Designing a nanobody against the FAD assembly factor SdhE

A surface that mixes oily and charged side chains poses a double problem: a binder must cover the hydrophobic groups while leaving the charges with either water or a partner. The target here, the FAD assembly factor SdhE from Methylomicrobium, presents such a surface, with aromatic, aliphatic and acidic residues spread over helices and adjoining loops. Every structure and binding effect described below comes from a prediction model, not from the bench.

Target sequence: MASQVLKNLKIYEVYIQYWDPDANDTFLLVGLRGWLHDHADELNVAQAKRLRATDEQVLQLVAQNYEETEDTVDLRLIAEIIKLRR

Starting nanobody: QVQLQESGGGLVQAGGSLRLSCAASGRTSSIYFMGWFRKAPGKEREFVAAIRLSDGSTYYADSVKGRFAFSRDNAKNTVYLQMNSLKPEDTAVYYCVAVSFDPDSSSPGGFYKYWGQGTQVTVSS

Backbone model:
Amino acid sequence: MASQVLKNLKIYEVYIQYWDPDANDTFLLVGLRGWLHDHADELNVAQAKRLRATDEQVLQLVAQNYEETEDTVDLRLIAEIIKLRR
Amino acid sequence: QVQLQESGGGLVQAGGSLRLSCAASGRTSSIYFMGWFRKAPGKEREFVAAIRLSDGSTYYADSVKGRFAFSRDNAKNTVYLQMNSLKPEDTAVYYCVAVSFDPDSSSPGGFYKYWGQGTQVTVSS
């Protein structure tokens, strides 16, 4: 069975790869990314690299979407979590 | 299941202060984020503030930075939003929101979002 950290990493990747600003997932993705931050030491080297790659996609999406809306706030909050030291 | 109950709304003059409370009950140990959104008539619901419960990190919309502040009590089941220097533009229904994780859930990823019923804040000029 896949570990919970790998399962949640995969979900994060899918959500960011197929980001839809009209989805009603406000605040949910922030919770997922925060959970990954708290469990980051459970990732192996390859998985940690995948996390960083997906985080970079978030930072690019934030740079493309300057307006703070209900639909984009998750990206901005995830960007703040990315800045936290682990 | 998580239930959220807001309180502390009311009528206040511009320049005044209010303190909103959001009490969580149910499966509260799994809550990772709590926050506030607000909805004014004729406007889209907008983000106000959030707190990450694992480390207490706080985040604010630009429109409320420096005026609004999060806090929580030691029980971690209640968060507060101190609203100072209130303006008529802050008039809205304020909604508490929480995000939890339940690995036993059939929900994808085990994450859930819960909303409170809202509390009215009215700032008169």

Numbering is sequential along each chain and follows no antibody scheme. At the start, binder F33, F37, A50, V97 and V99 surround target F27, while binder Y32, F101 and F111 meet target W35. Binder R52 and R45 form salt bridges with target D38 and E70, respectively. Each trial edits the template, meaning the best binder so far, and is compared with it.

Trial 1 makes the edit F101I in CDR3, and the predicted verdict is worse binding. Binder F101 lies against target Q4 and W35, whereas the isoleucine variant cannot be placed reliably on the target. A branched aliphatic group may be a poor substitute for a flat ring beside tryptophan.

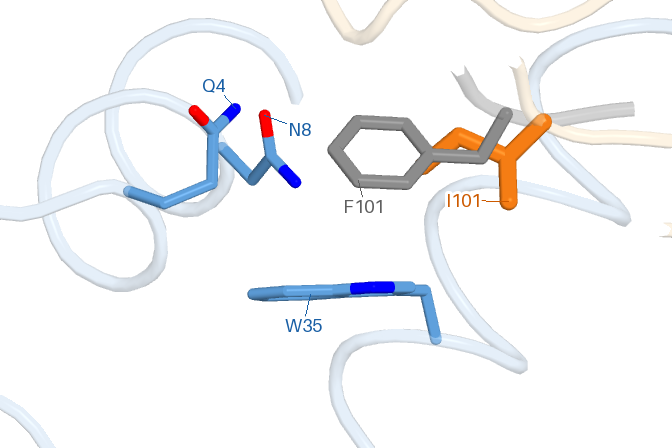
F101I near target Q4, N8 and W35, with the old side chain in gray, the new one in orange and target residues in blue. Only one of the repeated predictions is pictured each time, with dashes for its possible hydrogen bonds; the text goes by what most predictions agree on, which may be fewer bonds.

Trial 2 evaluates R52Y/F101I, which greatly hurts predicted binding. In CDR2, R52 pairs with target D38 and hydrogen-bonds to the backbone of target G34. Tyrosine cannot supply that charge, which plausibly adds to the cost of F101I, though no dependable model of the complex emerges.

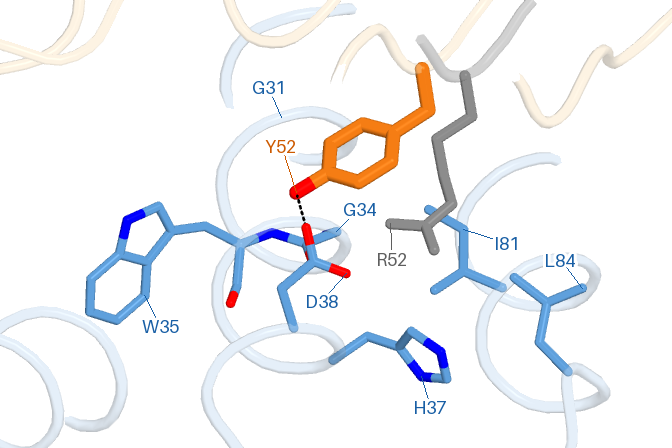
R52Y with target G34, H37, D38, I81 and L84.

In trial 3, P103L is expected to weaken the complex. This CDR3 proline only grazes target Q4, and the variant's placement is uncertain, so contacts do not explain the loss. Proline restricts the backbone and may help to shape the loop.

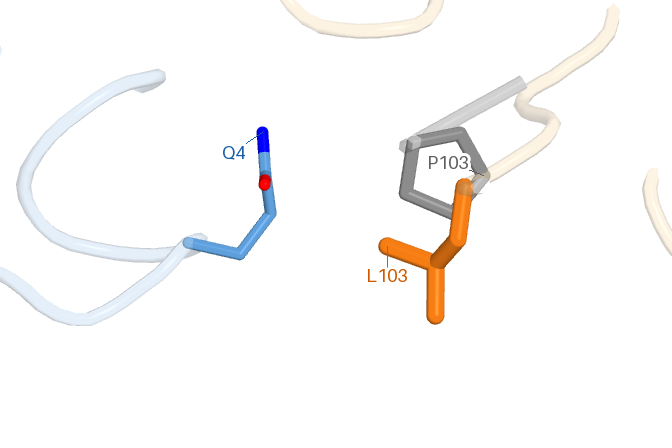
P103L beside target Q4.

Trial 4, S54T/F111L, modelled against the target, shows essentially no change in affinity. Threonine keeps a hydroxyl at binder position 54, and with it the hydrogen bond to target D38. Binder F111 spans target L28, G31, L32 and W35, of which leucine retains only L32. New polar links may compensate: the backbones of binder D62 and G109 bond to target E68 and N8, and binder K113 pairs with target D25.

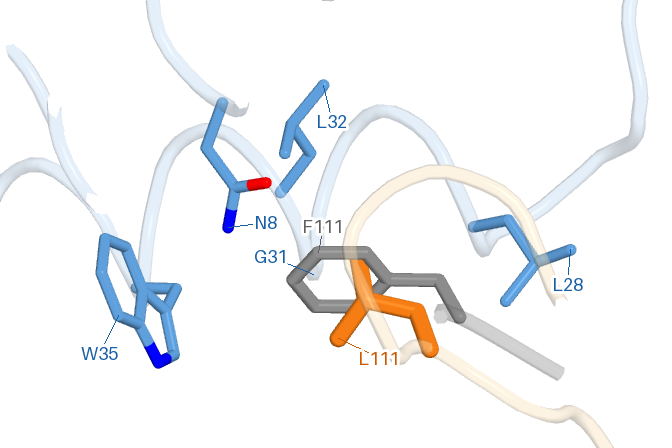
F111L with target N8, L28, G31, L32 and W35.

For G35L in trial 5, predicted binding is steady. The CDR1 glycine lies at the fringe of target F27, and the leucine only brushes target L77. Binder V97 and V99 meanwhile lose contact with target F27, so the added bulk brings no evident improvement in packing.

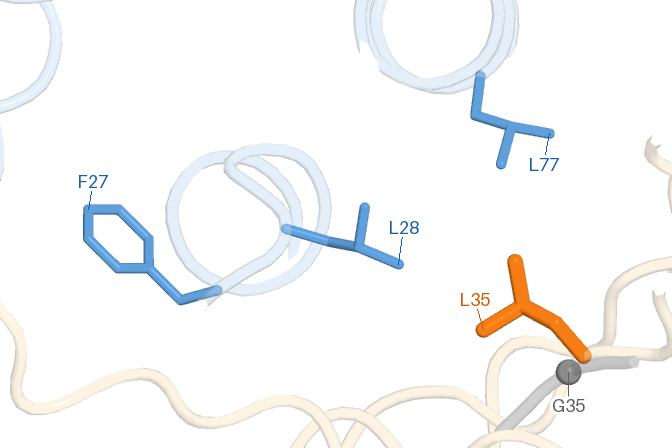
G35L with target F27, L28 and L77.

Trial 6 combines V99L/F111L, and the computed verdict is much worse binding. Binder V99 in CDR3 rests on target F27 and L28, but the variant has no trustworthy bound arrangement. Since F111L is tolerated in trial 4, suspicion falls on the longer side chain at position 99, or on the combination.

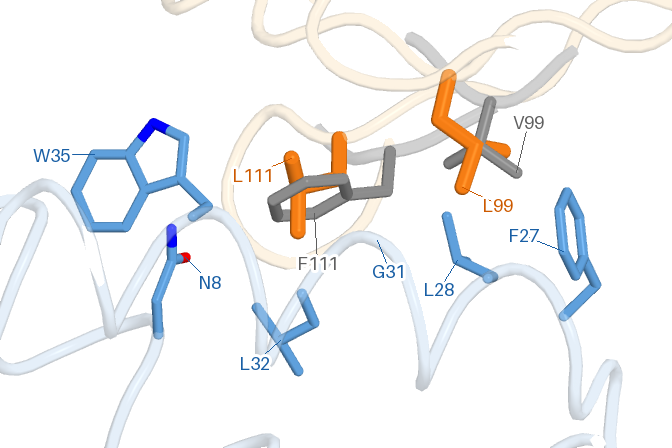
V99L/F111L with target F27, L28, L32 and W35.

Trial 7 evaluates F111L alone, which neither helps nor hurts predicted binding. Leucine again keeps only target L32, while the links from binder G109 to target N8 and from binder K113 to target D25 reappear. The loss in trial 6 therefore depends on V99L, and S54T appears neutral.

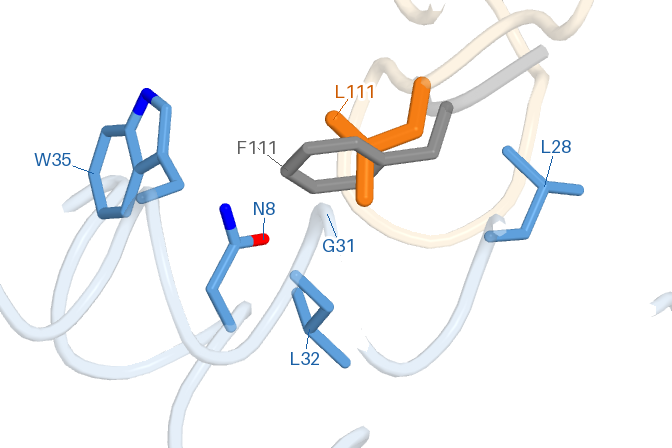
F111L near target N8, L28, G31, L32 and W35.

In trial 8, V99H is expected to weaken the complex severely. No reliable structure shows what replaces valine's contacts with target F27 and L28. Histidine is more polar, but hydrophobic leucine also fares badly, so size or shape is the likelier common cause.

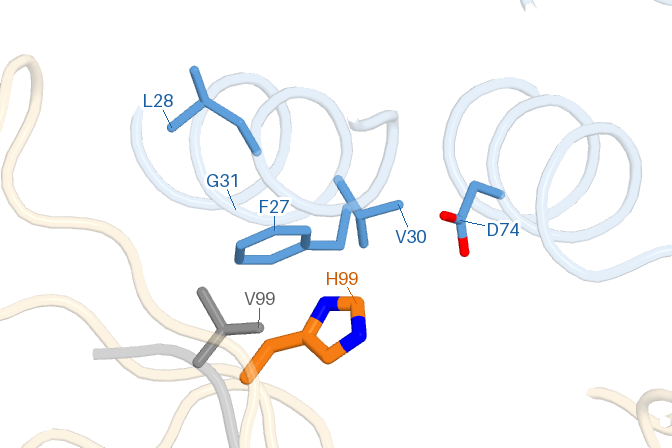
V99H with target F27, L28, V30, G31 and D74.

Trial 9, Y112I, gives about the same computed affinity. Both side chains at this CDR3 position make only glancing contact with target L28, suggesting that the ring contributes little. Elsewhere, binder K113 gains the salt bridge to target D25, while binder V99 loses target L28.

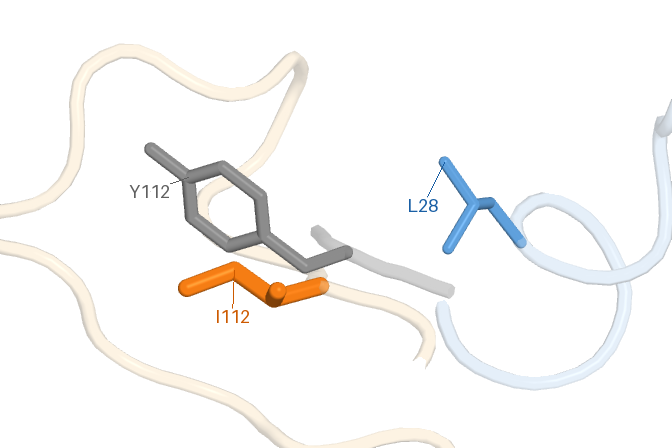
Y112I beside target L28.

For K113Y in trial 10, modelled binding holds level. The CDR3 lysine touches target T26 and L28 and hydrogen-bonds to the T26 backbone. Tyrosine gives up that bond and lies against target D25 and L28, apparently an even exchange.

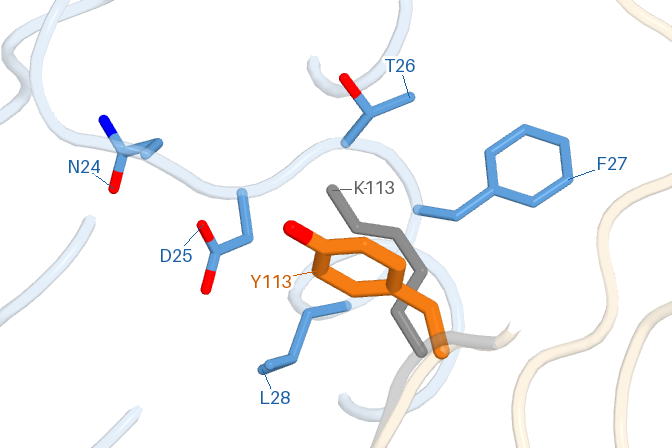
K113Y with target D25, T26, F27 and L28.

Trial 11 introduces P103H, and the predicted verdict is far weaker binding. As with leucine, the binder cannot be positioned with confidence. Proline's marginal contact with target Q4 hardly accounts for this, and a loss with such different replacements again suggests a role in loop shape.

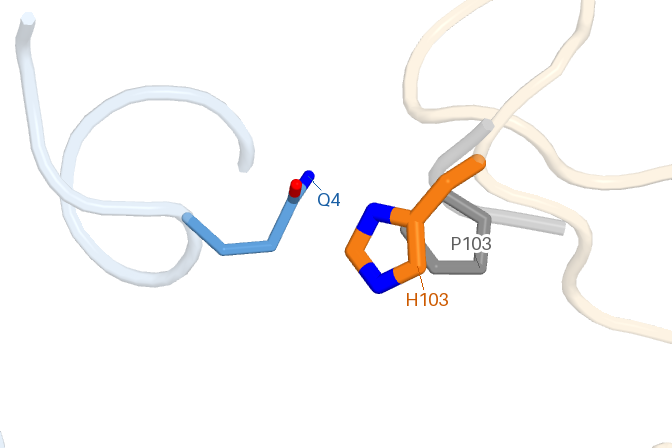
P103H beside target Q4.

Trial 12 evaluates F111I/Y112E, which helps predicted binding. Binder I111 retains target G31, L32 and W35, more of phenylalanine's footprint than leucine keeps, while E112 stays at the edge of target L28. Binder Y32 gains a hydrogen bond to the backbone of target G31, and the binder G109 backbone gains one to target N8. Neither edit is tested alone, so the credit belongs to the pair. This variant replaces the starting design as the template.

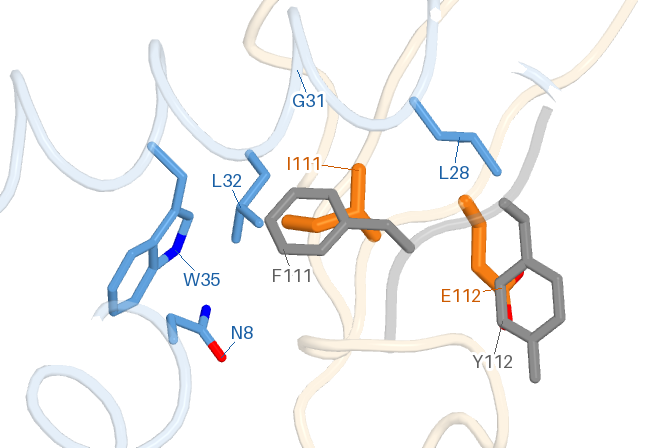
F111I/Y112E with target N8, L28, G31, L32 and W35.

In trial 13, F101M is expected to weaken the complex greatly. Methionine still reaches target W35 but loses Q4. The backbone bond of binder G109 moves from target N8 to Q4, and binder I111 parts from target G31 and W35. Together with F101I, this suggests that the aromatic ring helps to seat the surrounding loop.

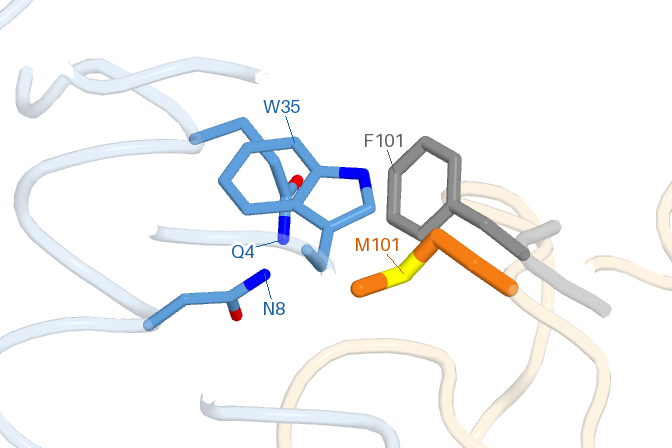
F101M with target Q4, N8 and W35.

Trial 14, Y32H, modelled against the target, brings a gain in affinity. In CDR1, histidine preserves the hydrogen bond to the target G31 backbone and the contact with target W35, although it no longer presses against G31. Binder F37, F47 and R52 gain contacts with target T26, F27 and I81, respectively, so the smaller ring may let the wider interface settle. Y32H joins the template.

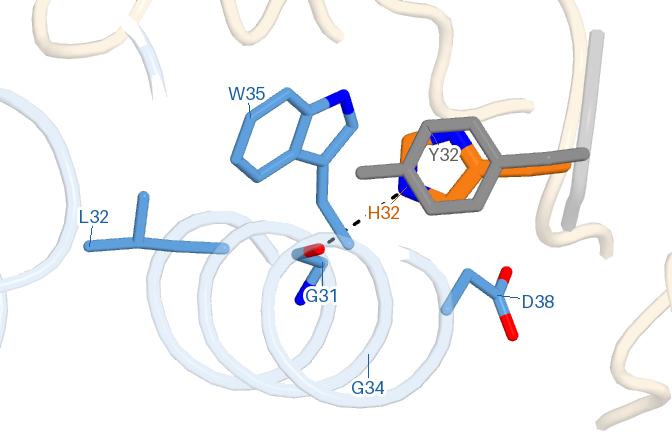
Y32H with target G31, G34, W35 and D38.

For V99I/I111V in trial 15, predicted binding is much lower. Binder I99 adds target L28 to its contact with F27, but shortening residue 111 gives up target G31 and W35, leaving L28 and L32. Crowding at position 99, a gap at position 111, or both could be responsible.

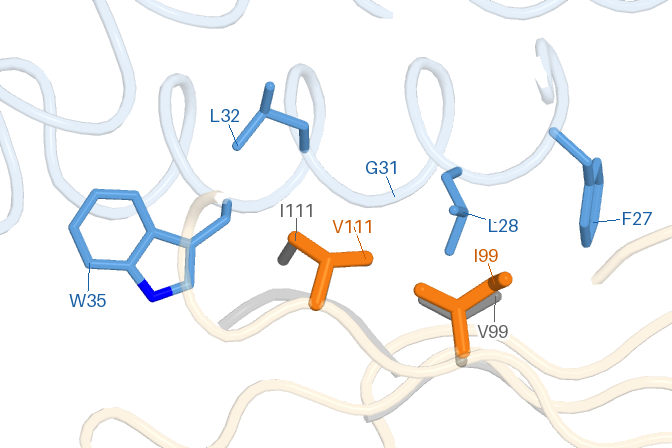
V99I/I111V with target F27, L28, G31, L32 and W35.

In trial 16, K113V is expected to strengthen the complex. Lysine's salt bridge to target D25 and hydrogen bond to the T26 backbone give way to valine's contacts with target F27 and L28. Binder P108 also gains target L28, and binder W115 gains target T26. Exposed polar bonds compete with water, so a close hydrophobic fit may be worth more. Compactness may matter too, since the larger tyrosine brings no gain on the earlier template. K113V is carried forward.

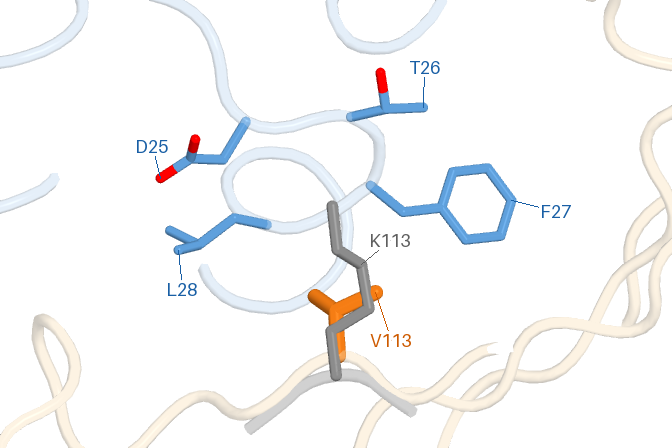
K113V with target D25, T26, F27 and L28.

Trial 17 makes the edit P103R, and the computed verdict is much poorer binding. Arginine, like proline, scarcely reaches target Q4, and binder F33 and Y59 even gain contacts with target G34 and L84. The contacts leave the loss unexplained, although a need for proline's backbone constraint would fit every replacement tried.

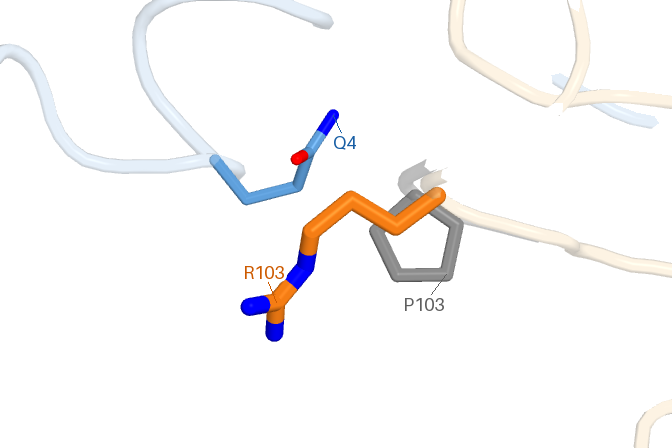
P103R beside target Q4.

Trial 18 evaluates R52Y/P108Q, which badly hurts predicted binding. In the template, R52 lies along target H37, I81 and L84 besides bonding to G34 and D38, and binder P108 rests against target Y15 and L28. The variant yields no credible bound structure, and the effects of the two edits cannot be separated.

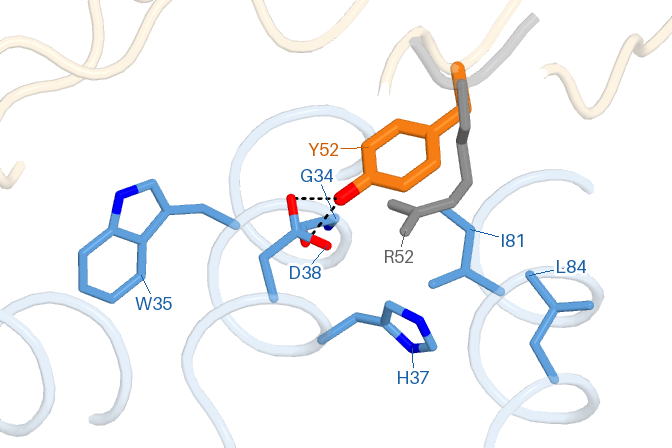
R52Y near target G34, H37, D38, I81 and L84.

Trial 19, R52T, shows a large loss in computed affinity. Short, neutral threonine only just reaches target D38, giving up the salt bridge, the bond to the target G34 backbone and the packing with target H37, I81 and L84. Arginine probably suits this site through both its reach and its charge.

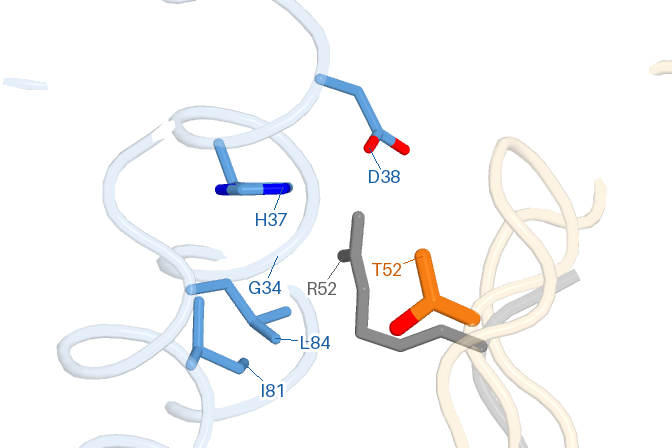
R52T with target G34, H37, D38, I81 and L84.

The best design overall is the template from trial 16, which carries Y32H/F111I/Y112E/K113V. It is predicted to bind far better than the starting nanobody, and its interface is modelled with confidence.

Final nanobody: QVQLQESGGGLVQAGGSLRLSCAASGRTSSIHFMGWFRKAPGKEREFVAAIRLSDGSTYYADSVKGRFAFSRDNAKNTVYLQMNSLKPEDTAVYYCVAVSFDPDSSSPGGIEVYWGQGTQVTVSS

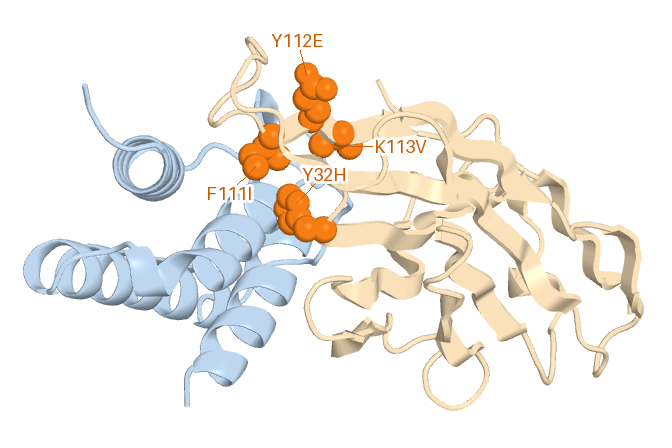
The final complex, with the target in pale blue, the binder in pale orange and the side chains that differ from the start as orange spheres.

Against this target, the predictions favor hydrophobic side chains of closely matched size over its nonpolar surface. Valines at binder positions 99 and 113 suit the patch at target F27 and L28, with binder F33, F37, F47 and V97 completing the cover of F27. Around target W35, they favor an aromatic ring at binder position 101, a hydrogen-bonding histidine at 32, and isoleucine at 111, introduced together with E112. Target D38 calls for the long, positive R52, with a hydroxyl from serine or threonine at binder position 54 alongside it. Binder R45 pairs with target E70 and binder Y59 covers target L77 and E80, though neither position is varied.

The changes to avoid, by these predictions, are enlarging binder V99, exchanging F101 for a nonaromatic side chain, and replacing R52 or P103, even though that proline hardly meets the target. Shortening I111 and replacing P108 are also suspect, although each is seen only alongside another edit.